Side-chain choices in a nanobody against phosphoribosyl-ATP diphosphatase

The target is phosphoribosyl-ATP diphosphatase: MSYQKDVEKFMLAGEQSITTTPELKNDQSQLYMNLITEEYKETLSAFKDNDMIEVADGLADMVWVIMGMCNSCGIDFDSVWKEVKESNMSKFVDGKSIKNAHGKIMKPDTYFKPNIKKALGLE

The starting binder is a 117-residue nanobody: EVQLVESGGGLVQPGRSLTLSCAASGSDVSLSVMGWYRQAPGKQRELVAAIGPRASAYADSVKGRFTISRDNAKNSIYLQMNSLRPEDTALYYCARLPKSPSGETYWGQGTQVTVSS

In silico complex, binder last:
């Protein structure tokens, strides 16, 4: 997945900062939090208007600014995604969810939480 | 303190190649965003190329001709300049770009590249 790479290339060309170690609060990360909020609002409005083209654009724009937030905070998105994916997939045994007698999806004993601290290089 | 030392500049003929080097101390190149800038007489300093942890970017005027690279073991960056043109004549600076929006750029002293027949 190279979305973060594409956005980094854009940000480098625009002479925006790329933070290389975890740092949550700075002026650029605040800017990108605001941009995420605005893209969400625009996408929600497009969804309410039944505007398929603008929803698709808004989802992509939201991912773009999410990658910008990661670049502003020193988050390696692929490392975080890997932990989340493995955790989510640990909810399945042999490709099937585990359900109780009432059909409710349960977490099996093999489930584990994502290790975000590892993904950020903080351990 | 961050120190950046450029080398490899010189006088070359149009169409030739040159490799610039920048050795860094006081900052780990692998943990930094680094760049090459240039300043021609009477002009503002401009970005030529930058290298981050995942990607590199180039000024339109040098795309396809120049390549920025990093050697973490030598704590250095390089600029490979191919198909040089007279308009590439400038004082070339290595830079360690800010680690945050309010941070500082650290500059080398520059190395002169002159492209002339």

The site combines a target helix, carrying Q4, K5, E8, K9, L12 and A13, with the loop that follows it and the nearby D76. The nanobody's CDR2 lies mainly against the helix, while CDR1, CDR3 and framework residue L47 meet the loop. Residues are numbered sequentially along each chain, with no antibody numbering scheme.

All structures and binding changes here are computed predictions, not measurements. Each mutant is built on and compared with the current lead, the best design up to that point.

If P98K is made, binding is predicted to improve. In CDR3, P98 has no steady contact with the target, and lysine only grazes target S17 and I18. Such light contact does little to explain the gain, but this mutant becomes the current lead.

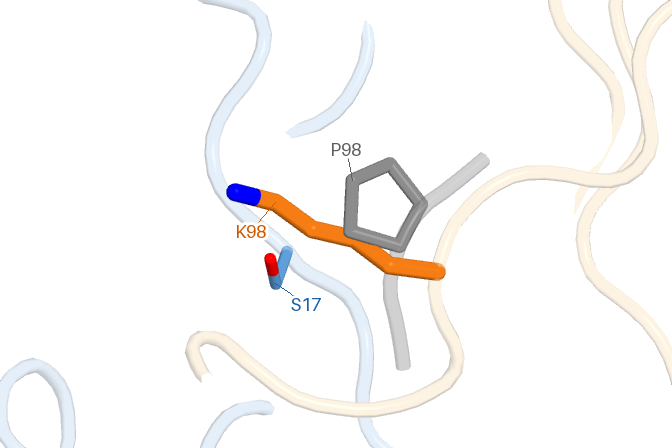
P98K beside target S17, with the old side chain in gray, the new one in orange and the target residue in blue. Here and below, any dashes link polar atoms that lie close in one sampled model; the text follows the consensus of the predictions, so the two can differ.

The sequence containing A55N is predicted to bind far more loosely. A55, in CDR2, rests against target E8 and K9 and has a backbone hydrogen bond to E8. With asparagine, the binder cannot be placed reliably, which suggests there is little room here for a larger side chain.

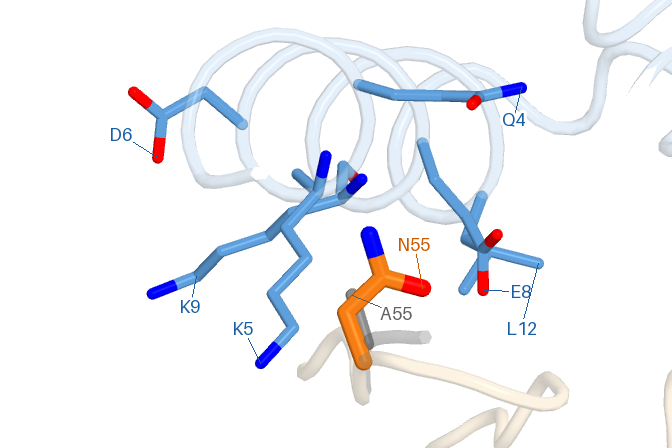
A55N laid onto the lead's pose, near target K5, E8, K9 and L12.

P53R, applied to this binder, yields weaker predicted binding. The CDR2 proline nestles against target E8 and T20, whereas arginine gives up that packing and makes a backbone hydrogen bond to E8. The ring's fit, or the restraint it puts on the loop, is probably worth more than the new bond.

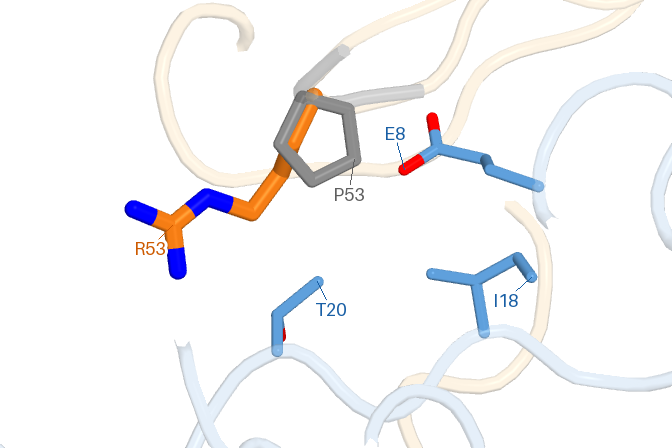
P53R with target E8, I18 and T20.

For A55E, the computed verdict is strongly unfavorable. Alanine's snug contact with target E8 and K9 gives way to a complex with no dependable arrangement. Glutamate could in principle pair with K9, but it probably crowds the helix, and E8 may repel it.

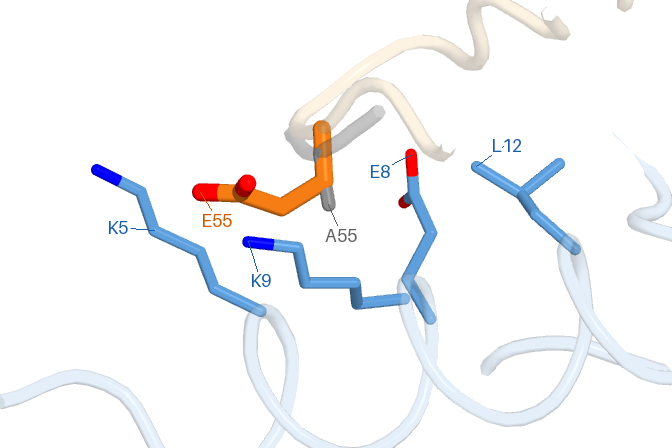
A55E with target K5, E8, K9 and L12.

With P101S, the binder is predicted to hold the target more tightly. The CDR3 proline lies against target S17, N26 and Q28. Serine trades that packing for hydrogen bonds to target E23, through both side chain and backbone, and binder K99 gains a backbone-to-backbone bond with target T20. A hydroxyl is a good partner for a carboxylate, and removing proline also frees a backbone NH. The current lead now carries P98K/P101S.

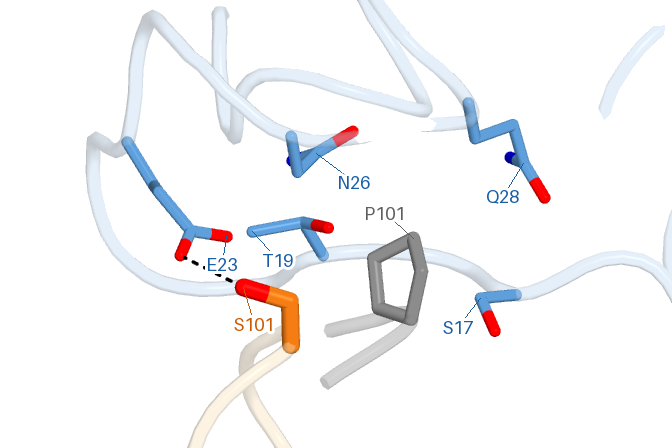
P101S with target S17, T19, E23, N26 and Q28.

If I51F is made, binding is expected to be comparable. Isoleucine and phenylalanine both just brush target L12 from CDR2, so the ring adds no apparent grip. The lead keeps I51.

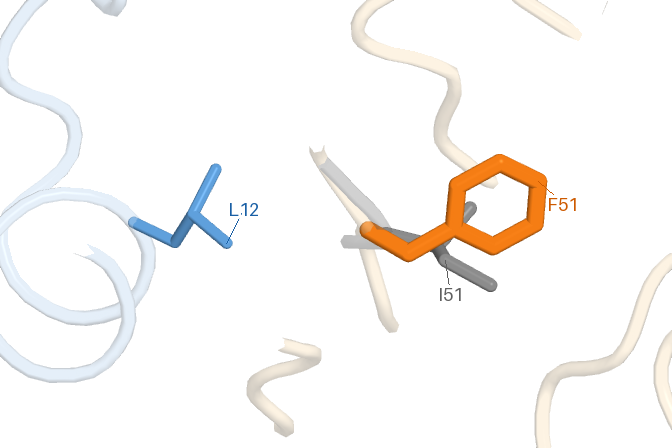
I51F beside target L12.

The sequence containing L31N is predicted to bind more tightly. This CDR1 position makes only glancing contact with target T20 before and after, so the contacts do not explain the improvement. A polar residue may simply suit the edge of the interface better. L31N joins P98K/P101S in the current lead.

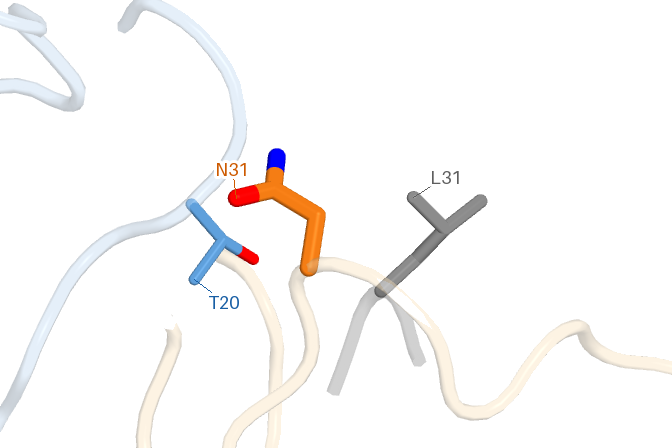
L31N beside target T20.

A55Y yields a much looser binder in the prediction. Alanine fits against target K5, E8 and K9 while keeping its backbone bond to E8, but the tyrosine mutant finds no convincing position on the target. An aromatic ring is probably too bulky for such a close approach to the helix.

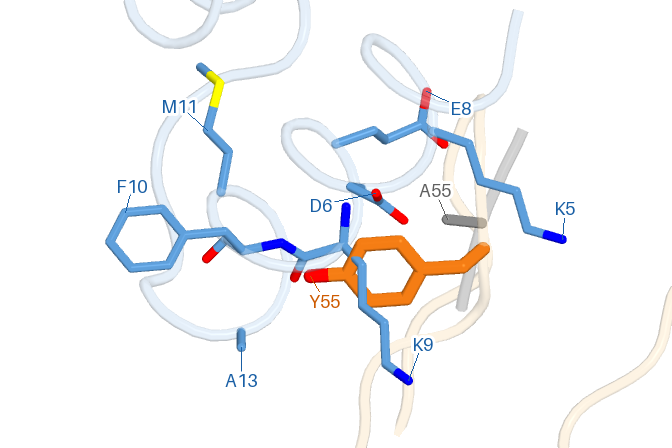
A55Y laid onto the lead's pose, among target residues including K5, E8, K9 and A13.

Looking at P53A, the predicted verdict is strongly unfavorable. Alanine loses proline's packing against target T20 and gains a backbone hydrogen bond to target E8. Elsewhere, binder N31 gains a backbone bond to T20, and binder S101 picks up target D27. However, the binder loses the hydrogen bond from R54 to target Q4, along with the backbone bonds from K99 to target T20 and from S101 to target E23. Changes across all three CDRs suggest that proline helps set how the whole nanobody sits.

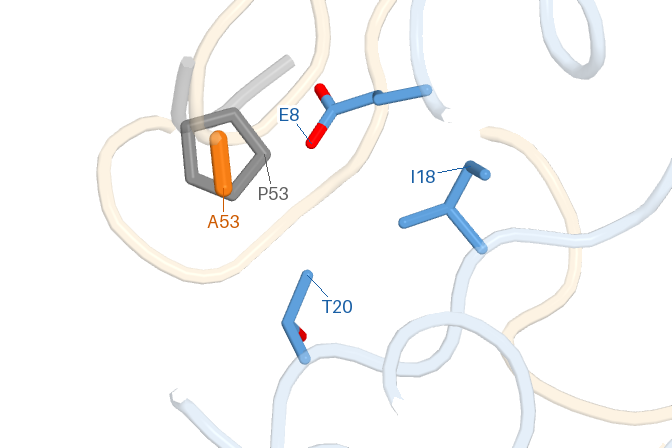
P53A with target E8, I18 and T20.

With S101R, modelled binding is much weaker. Arginine keeps the backbone bond to target E23, lies against target S17, E23 and N26, hydrogen bonds to S17 and forms a salt bridge with target D27. Yet serine's side-chain bond to E23 disappears, as does the bond from binder R54 to target Q4. The added contacts seem not to make up for the fit of a small hydroxyl.

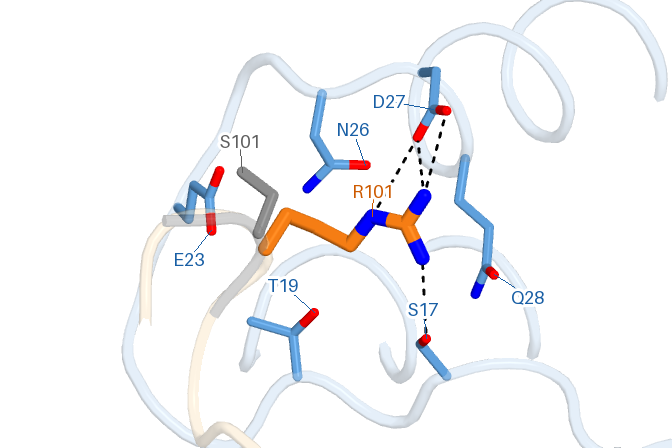
S101R with target S17, T19, E23, N26, D27 and Q28.

If R54V is made, binding is expected to be far poorer. R54, in CDR2, stretches along target Q4, K5 and E8, hydrogen bonds to Q4, has a backbone bond to E8 and forms salt bridges with target E8 and D76. Short, nonpolar valine offers neither the reach nor the charge, which may be why no reliable complex emerges.

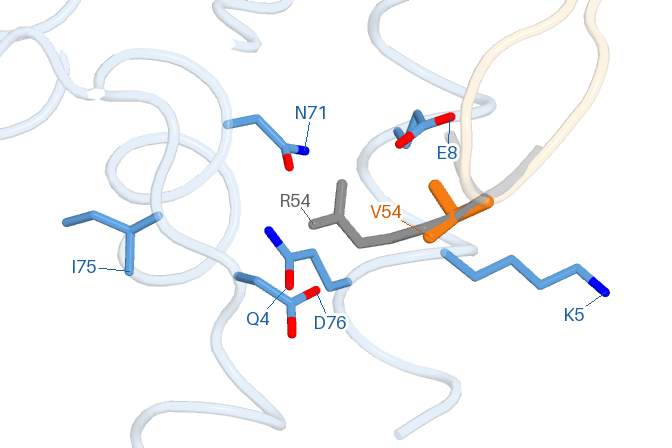
R54V laid onto the lead's pose, near target Q4, K5, E8 and D76.

The sequence containing K98N is predicted to bind more loosely. Lysine skims target S17 and I18, while asparagine retains only the faint touch on I18. That difference is too small to give a clear reason, and the lead keeps K98.

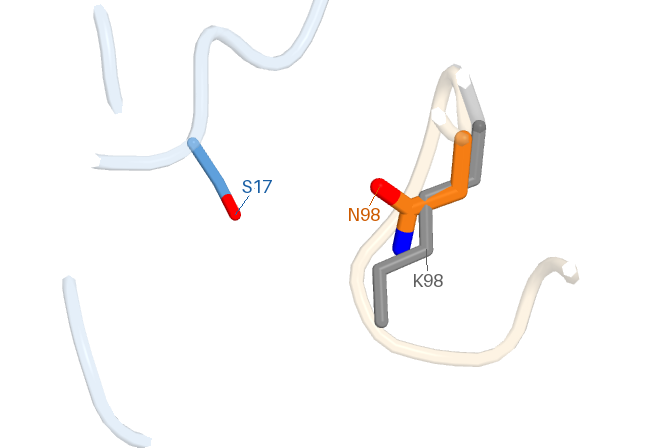
K98N beside target S17.

R54G, applied to the lead, yields far weaker predicted binding, with no trustworthy placement on the target. Glycine removes the side chain that bridges target E8 and D76 and bonds to target Q4. It may also make CDR2 more flexible.

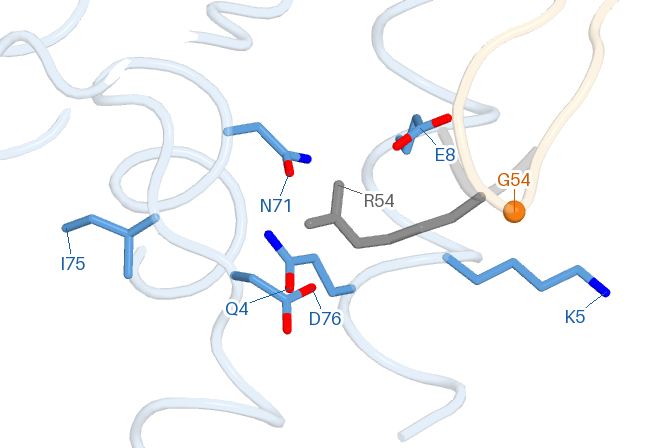
R54G laid onto the lead's pose, near target Q4, K5, E8 and D76.

For R54H, the computed verdict is unfavorable. Histidine keeps the backbone bond to target E8, adds a side-chain hydrogen bond to it and leans on target M1 and K5, but it loses the salt bridges and the bond to target Q4. Its polar contact with E8 may explain why it fares less badly than valine or glycine, though a shorter, mostly neutral side chain is only a partial substitute for arginine.

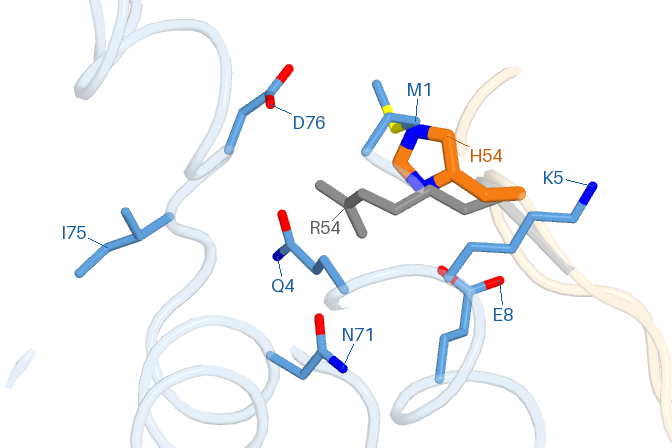
R54H with target M1, Q4, K5, E8 and D76.

With S102R, the binder is predicted to hold on about as tightly. Either residue at this CDR3 position makes only marginal contact with target E23. Placing a positive charge near that acid produces no salt bridge, and S102 stays.

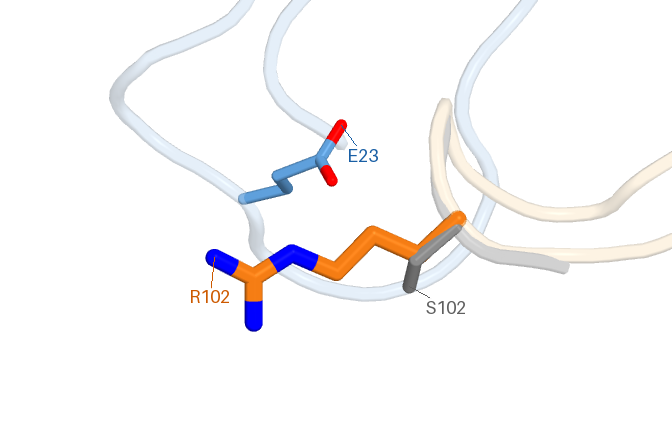
S102R beside target E23.

If G52V is made, binding is predicted to be much poorer. G52, in CDR2, only lightly touches target E8 and L12, yet valine leaves the binder without a well-defined position. Glycine may be needed because space is tight, or because the loop adopts a backbone shape that other residues resist.

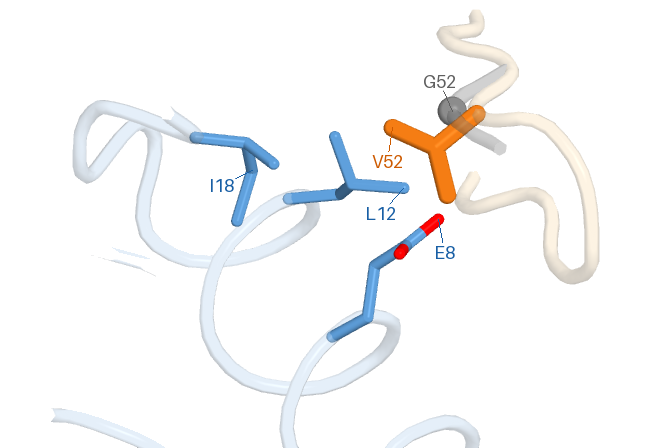
G52V laid onto the lead's pose, near target E8, L12 and I18.

The sequence containing G52F is expected to bind far more loosely. Phenylalanine puts a large ring where glycine just clears target E8 and L12, and no reliable complex results. Any benefit from a hydrophobic partner for L12 is presumably outweighed by crowding or loop strain.

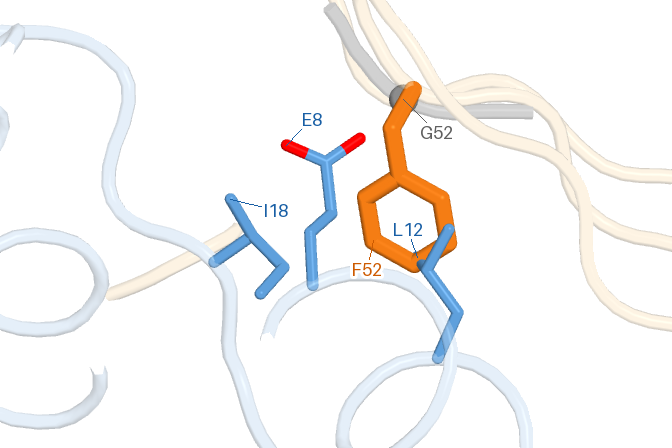
G52F laid onto the lead's pose, near target E8, L12 and I18.

S56T yields a binder predicted to be about equivalent to the current lead. Both residues make slight contact with target K9 and L12 from CDR2, so the extra methyl group seems to be tolerated without helping. The lead keeps S56.

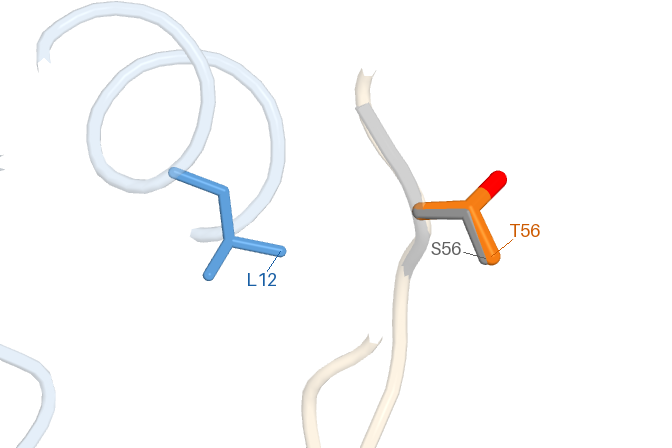
S56T beside target L12.

Looking at K98P, which restores the starting residue, the computed verdict is neutral. Proline loses the faint contact with target S17 and keeps the one with target I18, while binder S101 gains packing against target N26. Lysine's earlier advantage may therefore depend on the surrounding sequence, which now includes N31 and S101. The contacts do not settle why proline is tolerated when asparagine is not. The lead retains K98.

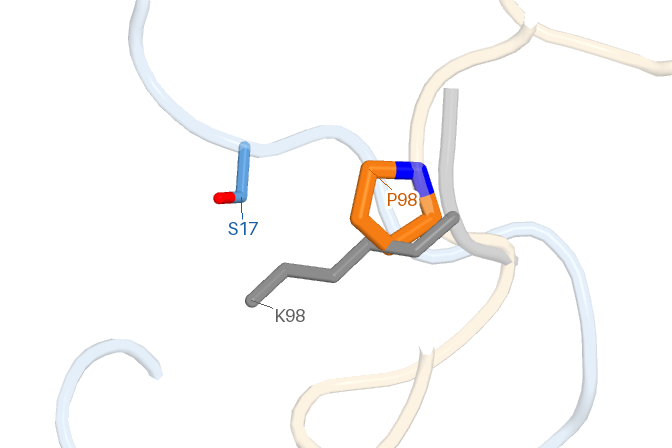
K98P beside target S17.

The best design overall carries L31N/P98K/P101S. Its interface is modelled with confidence, and its predicted binding is far better than that of the start.

Its sequence is: EVQLVESGGGLVQPGRSLTLSCAASGSDVSNSVMGWYRQAPGKQRELVAAIGPRASAYADSVKGRFTISRDNAKNSIYLQMNSLRPEDTALYYCARLKKSSSGETYWGQGTQVTVSS

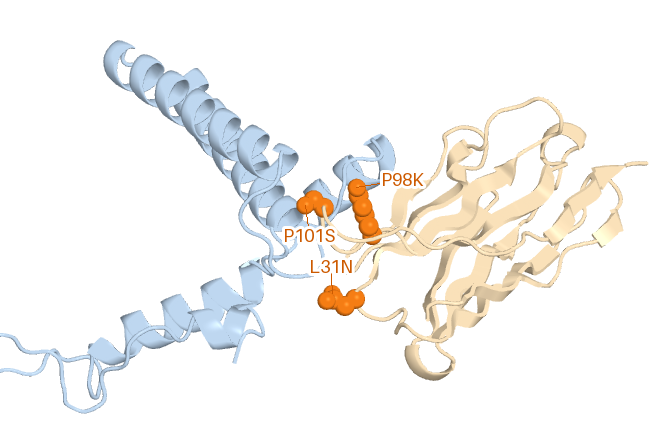
The final complex, with the target in pale blue, the binder in pale orange and the L31N/P98K/P101S side chains as orange spheres.

Against this target, the predictions favor a CDR2 that fits closely to the helix: glycine at 52, proline at 53 against target T20, arginine at 54 to bridge target E8 and D76, and a small alanine at 55. Around this core, binder A50 and A57 cover target L12, binder V33 meets target I18, and binder L47 rests on target E15, although no mutant tests these positions.

Along the target loop, they favor a backbone bond from binder K99 to target T20 and a small hydrogen-bonding serine at 101 for target E23. Asparagine is preferred to leucine at binder position 31 for reasons that remain unclear, while lysine and proline do about equally well at 98 in the final sequence. The substitutions tried at binder positions 51, 56 and 102 make little difference.

The changes to avoid, according to the predictions, are adding bulk at binder positions 52 or 55, replacing P53 or R54, and putting asparagine at 98 or a long arginine at 101, even when the new residue offers extra contacts.